# Fitting a minibinder to a FidL-like membrane protein

The surface this binder covers is a long, exposed β-strand and the largely aromatic and aliphatic patch beside it. It belongs to a FidL-like membrane protein from Enterobacteriaceae, of which the sequence here may be just one domain. Every structure and binding effect below is a computer prediction, not a measurement.

Target: MFYNNTQANLTLDFMYSLKKRTGVVSISGTYYVDNKMSGVIRRDVSYVWSENKDSTHFISTDINKVTRDETLSDAVIETVLPDFYVYPGKSISYTILTQGHRGFMFTIGKRPIFFCTH

Starting design: DDDDDDSDAFAIVRLRKIEKDEFMFRMQLPVSIKNKELVKALIDEVTKKVFELSKELDEEEEEEDIEIEIVVKIKKDKNGGYKFSFSIKIKKN

A model of the two together, with the target as the first chain:
Amino acid sequence: MFYNNTQANLTLDFMYSLKKRTGVVSISGTYYVDNKMSGVIRRDVSYVWSENKDSTHFISTDINKVTRDETLSDAVIETVLPDFYVYPGKSISYTILTQGHRGFMFTIGKRPIFFCTH
Amino acid sequence: DDDDDDSDAFAIVRLRKIEKDEFMFRMQLPVSIKNKELVKALIDEVTKKVFELSKELDEEEEEEDIEIEIVVKIKKDKNGGYKFSFSIKIKKN
């Protein structure tokens, strides 16, 4: 797929609770075509997740567009971001490494620190 | 002494534990994005690492204000893919 000279500058702010298995990501950005600003993305994406052993499955649940600020269509946003951030009901799955495969060493105050390098 | 390909990018991600059961981090993409595959890979790899660290912080049950700084280096490999490396630093506030 060829593409015109398009660019985006994006900031994603994640806030979530491990106990509730819910979160929100706030997305802010500017979109450029041929080095001219063409639009703005500004939305909050709510999501949940579930875990099966080492698999973690995230699902988008609600797309709250900040309509006063956001000027880009969903179709354009989908050209720069996965559809998880564009539509509700979209999933992303990860395999999360367990402590047994890679060691972490943490010290927080007087407790051991675990760390992982990749 | 390490001779890396300088077409690479890096990002700094700061993970914070807010109160006992809430976490936040901000990801600013390090260059203007021209490649959806790179965007997806970056978000995926950072999110996986941050969730691993969040689970470790959650197990501590400390009420201290702790911030983890994660420096992410992105290196384009020979096959058109991307390699990610993470350097992790813990800051106690």
């Amino acid at each position: 797929m060829f593409y015109n000279n398009t660019q985006a500058n994006l900031t994603l702010d994640f806030m979530y609770s491990l106990k509730k298995r819910t979160g929100v990501v706030s997305i802010s950005g500017t979109y450029y075509v041929d080095n001219k600003m063409s639009g703005v993305i500004r939305r909050d994406v709510s999501y949940v997740w579930s875990e099966n052993k080492d698999s973690t499955h995230f699902i988008s649940t609600d797309i709250n567009k900040v309509t006063r600020d956001e000027t880009l269509s969903d179709a354009v946003i989908e050209t720069v971001l996965p559809d998880f951030y564009v539509y509700p009901g979209k999933s992303i799955s990860y395999t999360i490494l367990t402590q047994g495969h890679r060691g972490f060493m943490f010290t927080i105050g007087k407790r051991p620190i675990f760390f992982c390098t990749h | 002494d390490d001779d890396d390909d300088d077409s690479d990018a890096f990002a700094i991600v700061r993970l914070r534990k807010i109160e006992k059961d809430e976490f936040m981090f901000r990801m600013q993409l390090p260059v203007s994005i021209k490649n959806k595959e790179l965007v997806k890979a970056l978000i995926d790899e950072v999110t996986k690492k941050v969730f691993e660290l969040s689970k470790e912080l959650d197990e501590e049950e400390e009420e201290e204000d702790i911030e983890i700084e994660i420096v992410v280096k992105i290196k384009k490999d020979k096959n058109g893919g991307y390699k990610f490396s993470f350097s992790i630093k813990i800051k106690k506030n």

The 93-residue binder pairs its second strand with the target's strand, roughly from target Leu10 to Tyr16. Its helix lies across the neighboring patch, which includes target Trp49, Phe58, Tyr85 and Tyr94. All substitutions are in the binder, and each candidate is built from and compared with the best design so far.

## E60D and K92M

Would E60D with K92M be expected to raise or lower binding?

Result: Lower it, most likely. Neither binder position, 60 in the helix or 92 in the fourth strand, holds a lasting target contact before or after. Binder Gln28 loses touch with target Thr11, but the contacts offer no clear explanation.

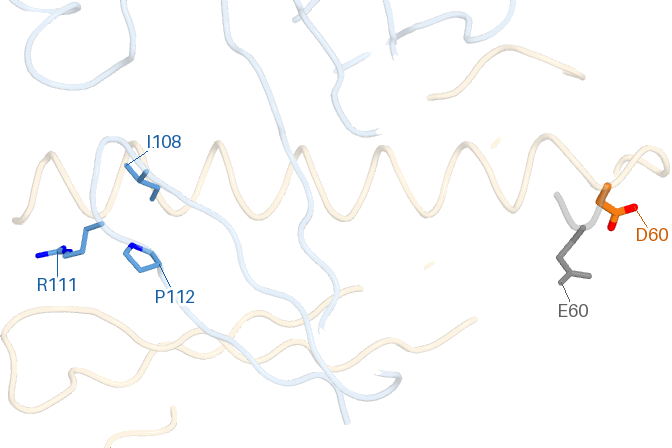
E60D near target Ile108, Arg111 and Pro112, with the old side chain gray, the new one orange and target residues blue. Throughout, dashed lines are the polar contacts of just the one model drawn; the description keeps to bonds found in a majority of the models.

## E62L

Is there any binding benefit from E62L?

Result: No predicted benefit, no harm. This binder loop position stays clear of the target as either glutamate or leucine, so the added hydrophobic surface has nothing to rest against. The starting design stays.

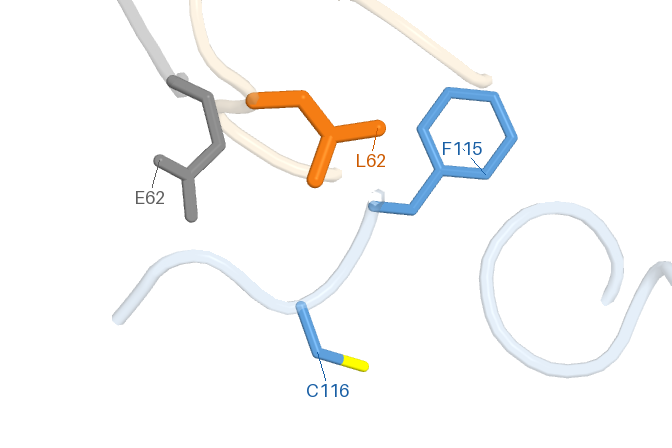
E62L near target Phe115 and Cys116, with the old binder laid onto the new pose.

## K34V and S54A

What impact do K34V and S54A have on binding strength?

Result: Predicted strength decreases sharply, and the binder can no longer be placed reliably. Its loop residue Lys34 had rested against target Gln7, and its helix residue Ser54 had hydrogen-bonded to target Tyr16. Alanine lacks the hydroxyl for that bond, though either substitution could be responsible.

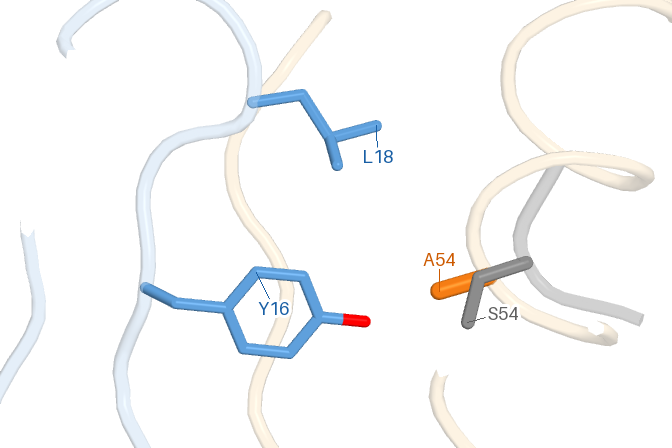
S54A beside target Tyr16 and Leu18.

## L29F and K40R

Do L29F and K40R sacrifice binding strength?

Result: Yes, predicted strength is sacrificed. Binder Phe29 keeps the backbone bond to target Leu10 but loses the side-chain contact leucine made, perhaps because a rigid ring fits less well. In the binder's helix, Arg40 meets target Pro82 just as lysine did.

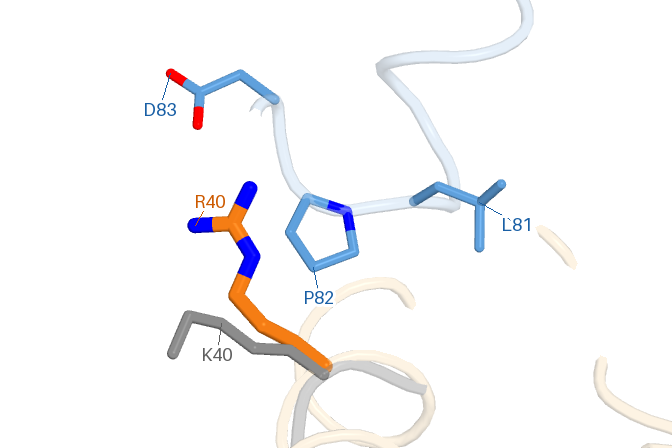
K40R beside target Leu81, Pro82 and Asp83.

## F25Y and K89N

Would F25Y with K89N be expected to raise or lower binding?

Result: Raise it, most likely, and both are carried forward. Binder Tyr25, in the pairing strand, keeps phenylalanine's backbone bond to target Phe14 and its packing against Phe14 and Tyr16. Binder position 89 remains off the interface.

Farther along, binder Val31 now bonds to the backbone of target Ala8 and nestles against Leu10 and Val80, while binder Leu29 and Lys34 give up side-chain contacts. The longer strand pairing may explain the gain, but neither substitution can claim it alone.

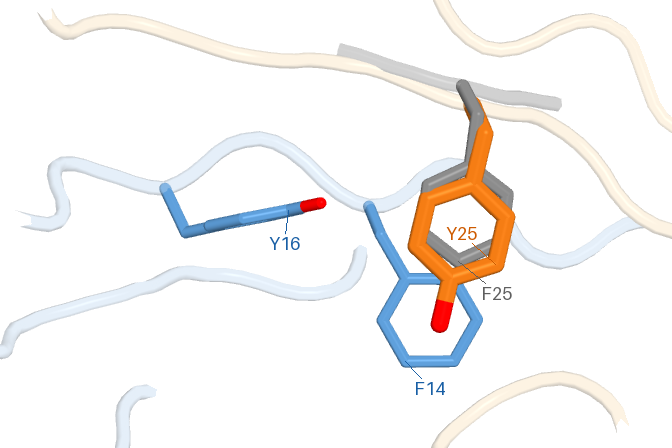
F25Y beside target Phe14 and Tyr16.

## I33E

Is there any binding benefit from I33E?

Result: Yes, a predicted benefit. Binder Ile33, in the loop after the pairing strand, only grazed target Thr6. Glutamate forms both a backbone-to-backbone bond and a further hydrogen bond with it, apparently fastening this end of the pairing. A carboxylate is a natural partner for threonine's hydroxyl. I33E joins F25Y and K89N in the best design so far.

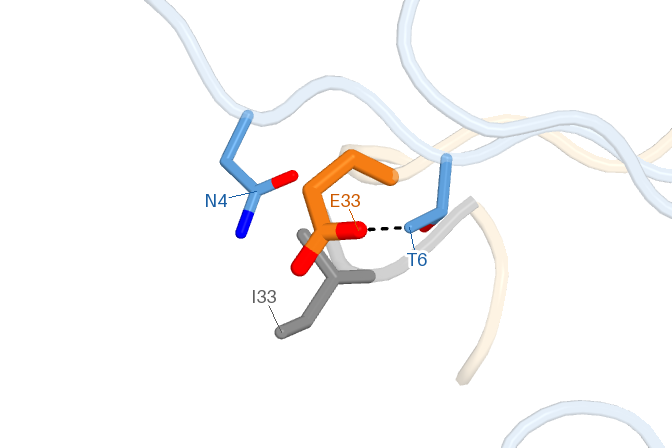
I33E beside target Asn4 and Thr6.

## D44Y and S54E

What impact do D44Y and S54E have on binding strength?

Result: Predicted strength decreases greatly. In the binder's helix, Asp44 only brushed target Pro82 and Ile92, whereas Tyr44 reaches Thr56, Phe58 and Tyr94 and bonds to the Thr56 backbone. Binder Glu54 still bonds to target Tyr16. However, the pose shifts, and binder Glu33 loses a hydrogen bond to target Thr6. The larger side chains may gain their contacts by displacing the binder.

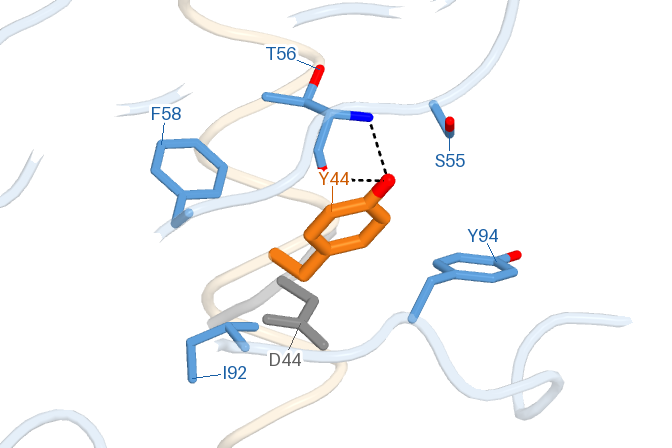
D44Y among target Thr56, Phe58, Ile92 and Tyr94, with the old binder laid onto the new pose.

## K49Y and L57W

Do K49Y and L57W sacrifice binding strength?

Result: No, predicted strength is preserved, though the pair is not kept. On the binder's helix, Tyr49 skims target Met105 and Phe114, where lysine had no stable contact. Binder Trp57 loses leucine's contact with target Ile108. Neither ring finds a snug site.

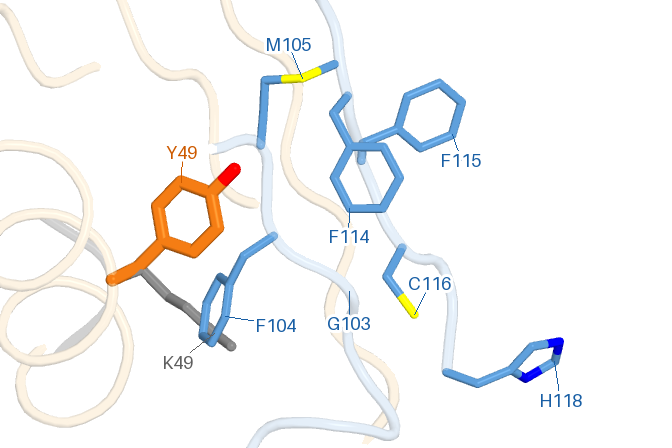
K49Y near target Met105, Phe114 and Phe115.

## D21G and E45K

Would D21G with E45K be expected to raise or lower binding?

Result: Neither; it would likely leave binding unchanged. In the binder's loop, Gly21 keeps the backbone bond to target Leu18 but drops aspartate's links to Ser17 and Lys19. Binder Glu22 picks up a bond to target Ser17, possibly compensating. Helix position 45 goes from no lasting contact to grazing target Thr117 and His118.

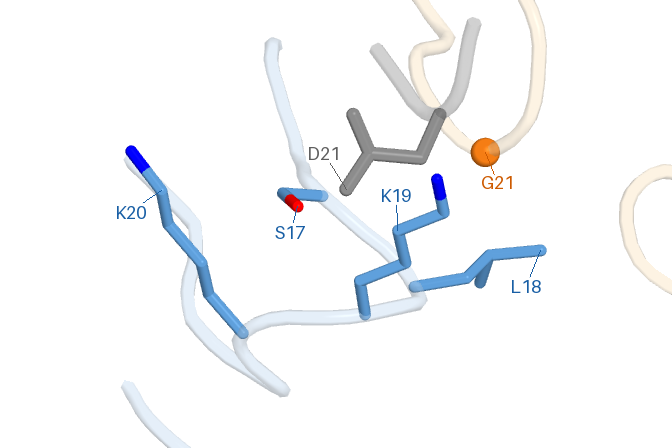
D21G beside target Ser17, Leu18, Lys19 and Lys20.

## L15E and M27F

Is there any binding benefit from L15E with M27F?

Result: None. The pair is a large predicted liability. Binder Met27 lay against target Leu12 and Phe14; phenylalanine keeps only the backbone bond to Leu12, and the pose shifts. Methionine's flexibility may matter here. In the binder's first strand, Glu15 loses leucine's faint contact with target Tyr16, and its charge could also unsettle the fold.

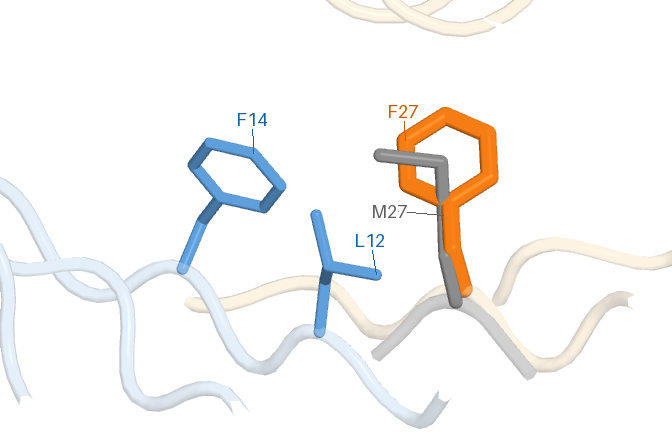
M27F beside target Leu12 and Phe14.

## S32N

What impact does S32N have on binding strength?

Result: Predicted strength is unaffected. At the end of the binder's pairing strand, serine and asparagine both make only glancing contact with target Thr6 and Gln7, so the polar swap changes little.

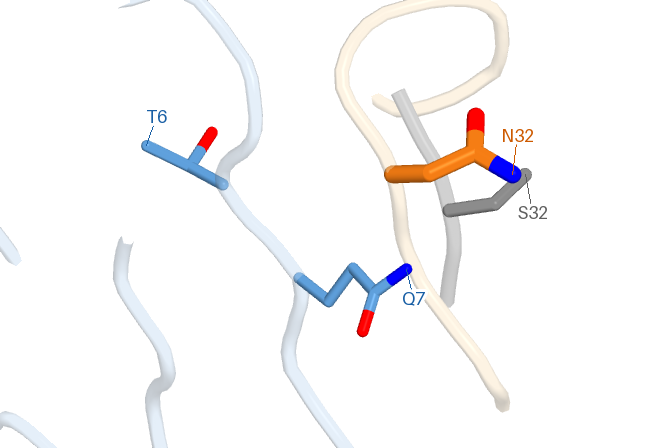
S32N beside target Thr6 and Gln7.

## Q28L

Does Q28L sacrifice binding strength?

Result: No, predicted strength is preserved. Leucine rests against target Thr11 just as binder Gln28 did, suggesting that this strand position has no need for an amide. With no gain, glutamine stays.

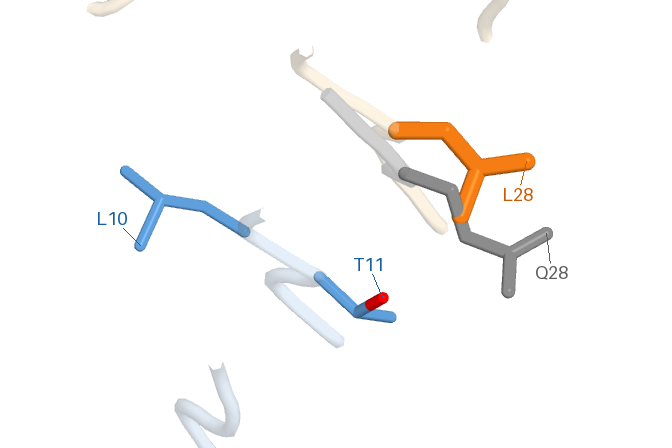
Q28L beside target Leu10 and Thr11.

## Y25I and E52K

Would Y25I with E52K be expected to raise or lower binding?

Result: Lower it, most likely. Binder Ile25 still meets target Phe14 and Tyr16, and binder Lys52 still meets target Tyr94 despite the reversed charge. Binder Asp21 loses its bonds to target Ser17 and Lys19. Isoleucine may complement the target's rings less well than tyrosine, but E52K could share the blame.

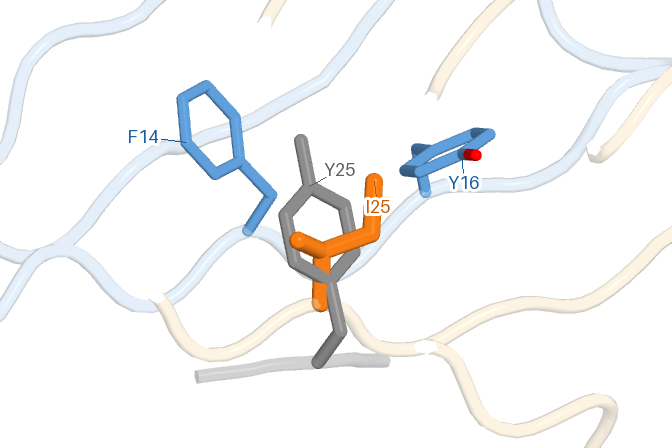
Y25I beside target Phe14 and Tyr16.

## Y25D and F84W

Is there any binding benefit from Y25D with F84W?

Result: None. They are a severe predicted liability, leaving no trustworthy binding pose. Aspartate replaces the binder ring that lay against target Phe14 and Tyr16, and burying a charge there is probably costly. Binder Phe84, in the fourth strand, only grazed target Thr117 and His118, but a bulkier tryptophan might disturb the fold.

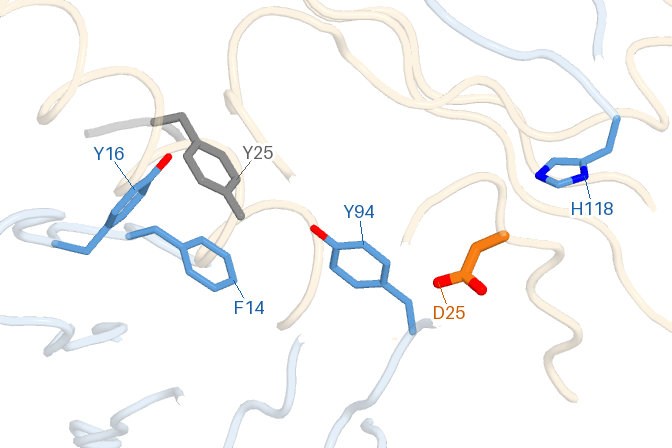
Y25D near target Phe14, Tyr16, Tyr94 and His118, with the candidate laid onto the earlier design's pose.

## E52F

What impact does E52F have on binding strength?

Result: Predicted strength is unaffected. Binder Glu52 leaned on target Tyr94, while phenylalanine merely brushes target Phe114. This helix contact appears dispensable.

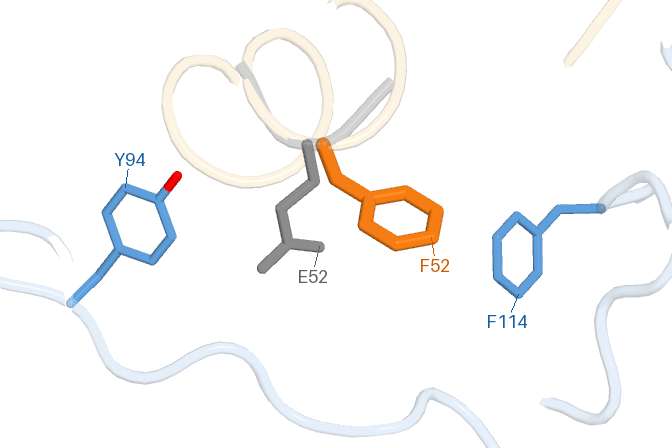
E52F near target Tyr94 and Phe114.

## F51A and S54M

Do F51A and S54M sacrifice binding strength?

Result: Yes, a great deal of predicted strength is lost. Binder Phe51 sat among target Leu18, Trp49, Thr56 and Phe58, and alanine reaches only Phe58. Binder Met54 touches target Tyr16 without serine's hydrogen bond. An underfilled hydrophobic site and a missing bond are both plausible causes.

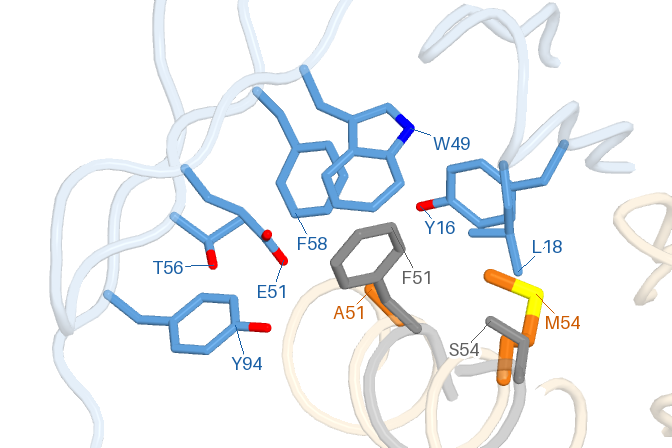
F51A and S54M among target Tyr16, Leu18, Trp49, Thr56 and Phe58.

## E33L

Would E33L be expected to raise or lower binding?

Result: Lower it, most likely. Binder Leu33 only skims target Thr6, Gln7 and Ala8, and glutamate's bonds to Thr6 vanish, including the backbone one. Like isoleucine before it, leucine seems unable to hold this loop against a polar partner.

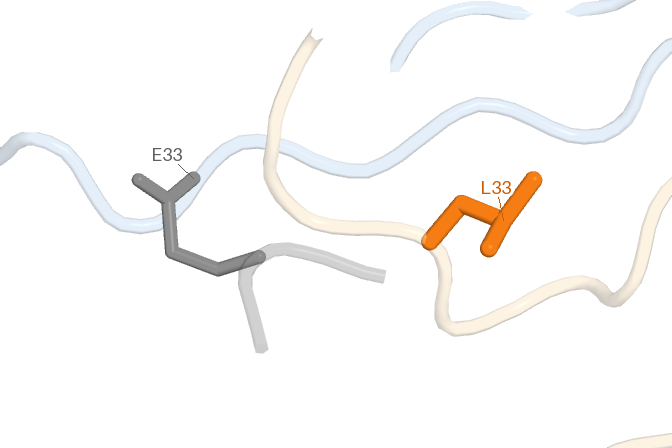
E33L, with the old binder laid onto the new pose and no target residue close enough to draw.

## E22A and V31M

Is there any binding benefit from E22A with V31M?

Result: None. The predicted liability is large. Binder position 22 touches target Tyr16 and Ser17 lightly either way. Binder Met31 keeps the backbone bond to target Ala8 and the contacts with Leu10 and Val80, but loses valine's packing against Ala8. Compact, branched valine may suit this strand better, though such small contact changes hardly explain so large a drop.

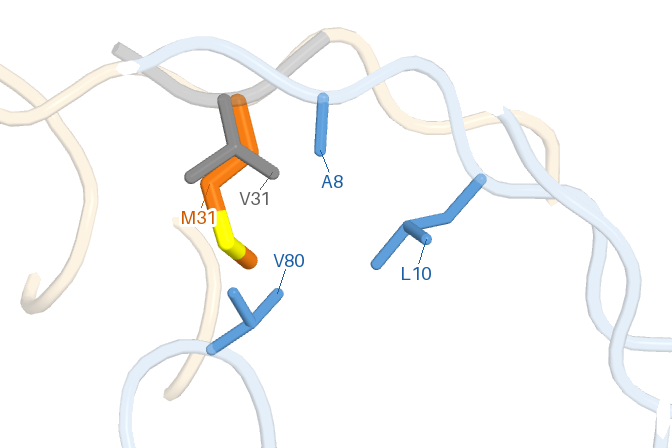
V31M beside target Ala8, Leu10 and Val80.

## K36S

What impact does K36S have on binding strength?

Result: Predicted strength is unaffected. Lysine and serine at this binder helix position both just graze target Thr79. Binder Glu33 loses its additional hydrogen bond to target Thr6 without evident cost, hinting that its backbone bond matters more.

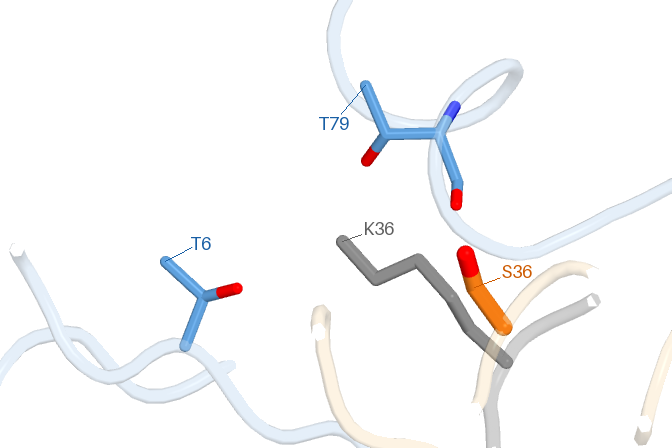
K36S near target Thr6 and Thr79.

## What the predictions favor for this target

The overall best design carries F25Y, I33E and K89N. It is predicted to bind better than the starting design, with a confidently modelled interface.

Final design: DDDDDDSDAFAIVRLRKIEKDEFMYRMQLPVSEKNKELVKALIDEVTKKVFELSKELDEEEEEEDIEIEIVVKIKKDKNGGYKFSFSINIKKN

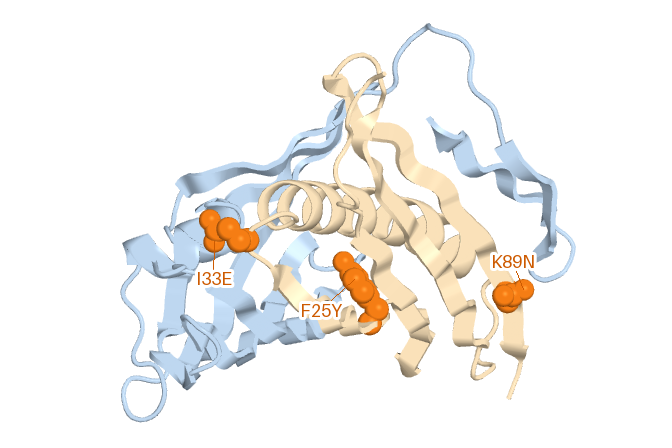
The final complex, with the target pale blue, the binder pale orange and the side chains that differ from the start as orange spheres.

The predictions favor a long backbone pairing, from binder Asp21 at target Leu18 to binder Glu33 at target Thr6. Along it, they favor an aromatic ring at binder position 25 against target Phe14 and Tyr16, flexible methionine at 27, leucine at 29 and compact valine at 31. At 33, glutamate outperforms both hydrophobic residues tried.

On the binder's helix, they favor a large hydrophobic side chain at 51, against target Leu18, Trp49 and Phe58, and a small hydrogen-bonding serine at 54, facing target Tyr16. Only the preference at 33 rests on single substitutions; the others are inferred from pairs.

Binder positions 28, 32, 36, 52 and 62 tolerate the changes tried but gain nothing. The predictions argue against a charge at 25, extra bulk at 27, 29, 31 or 44, shrinking Phe51, and replacing Ser54.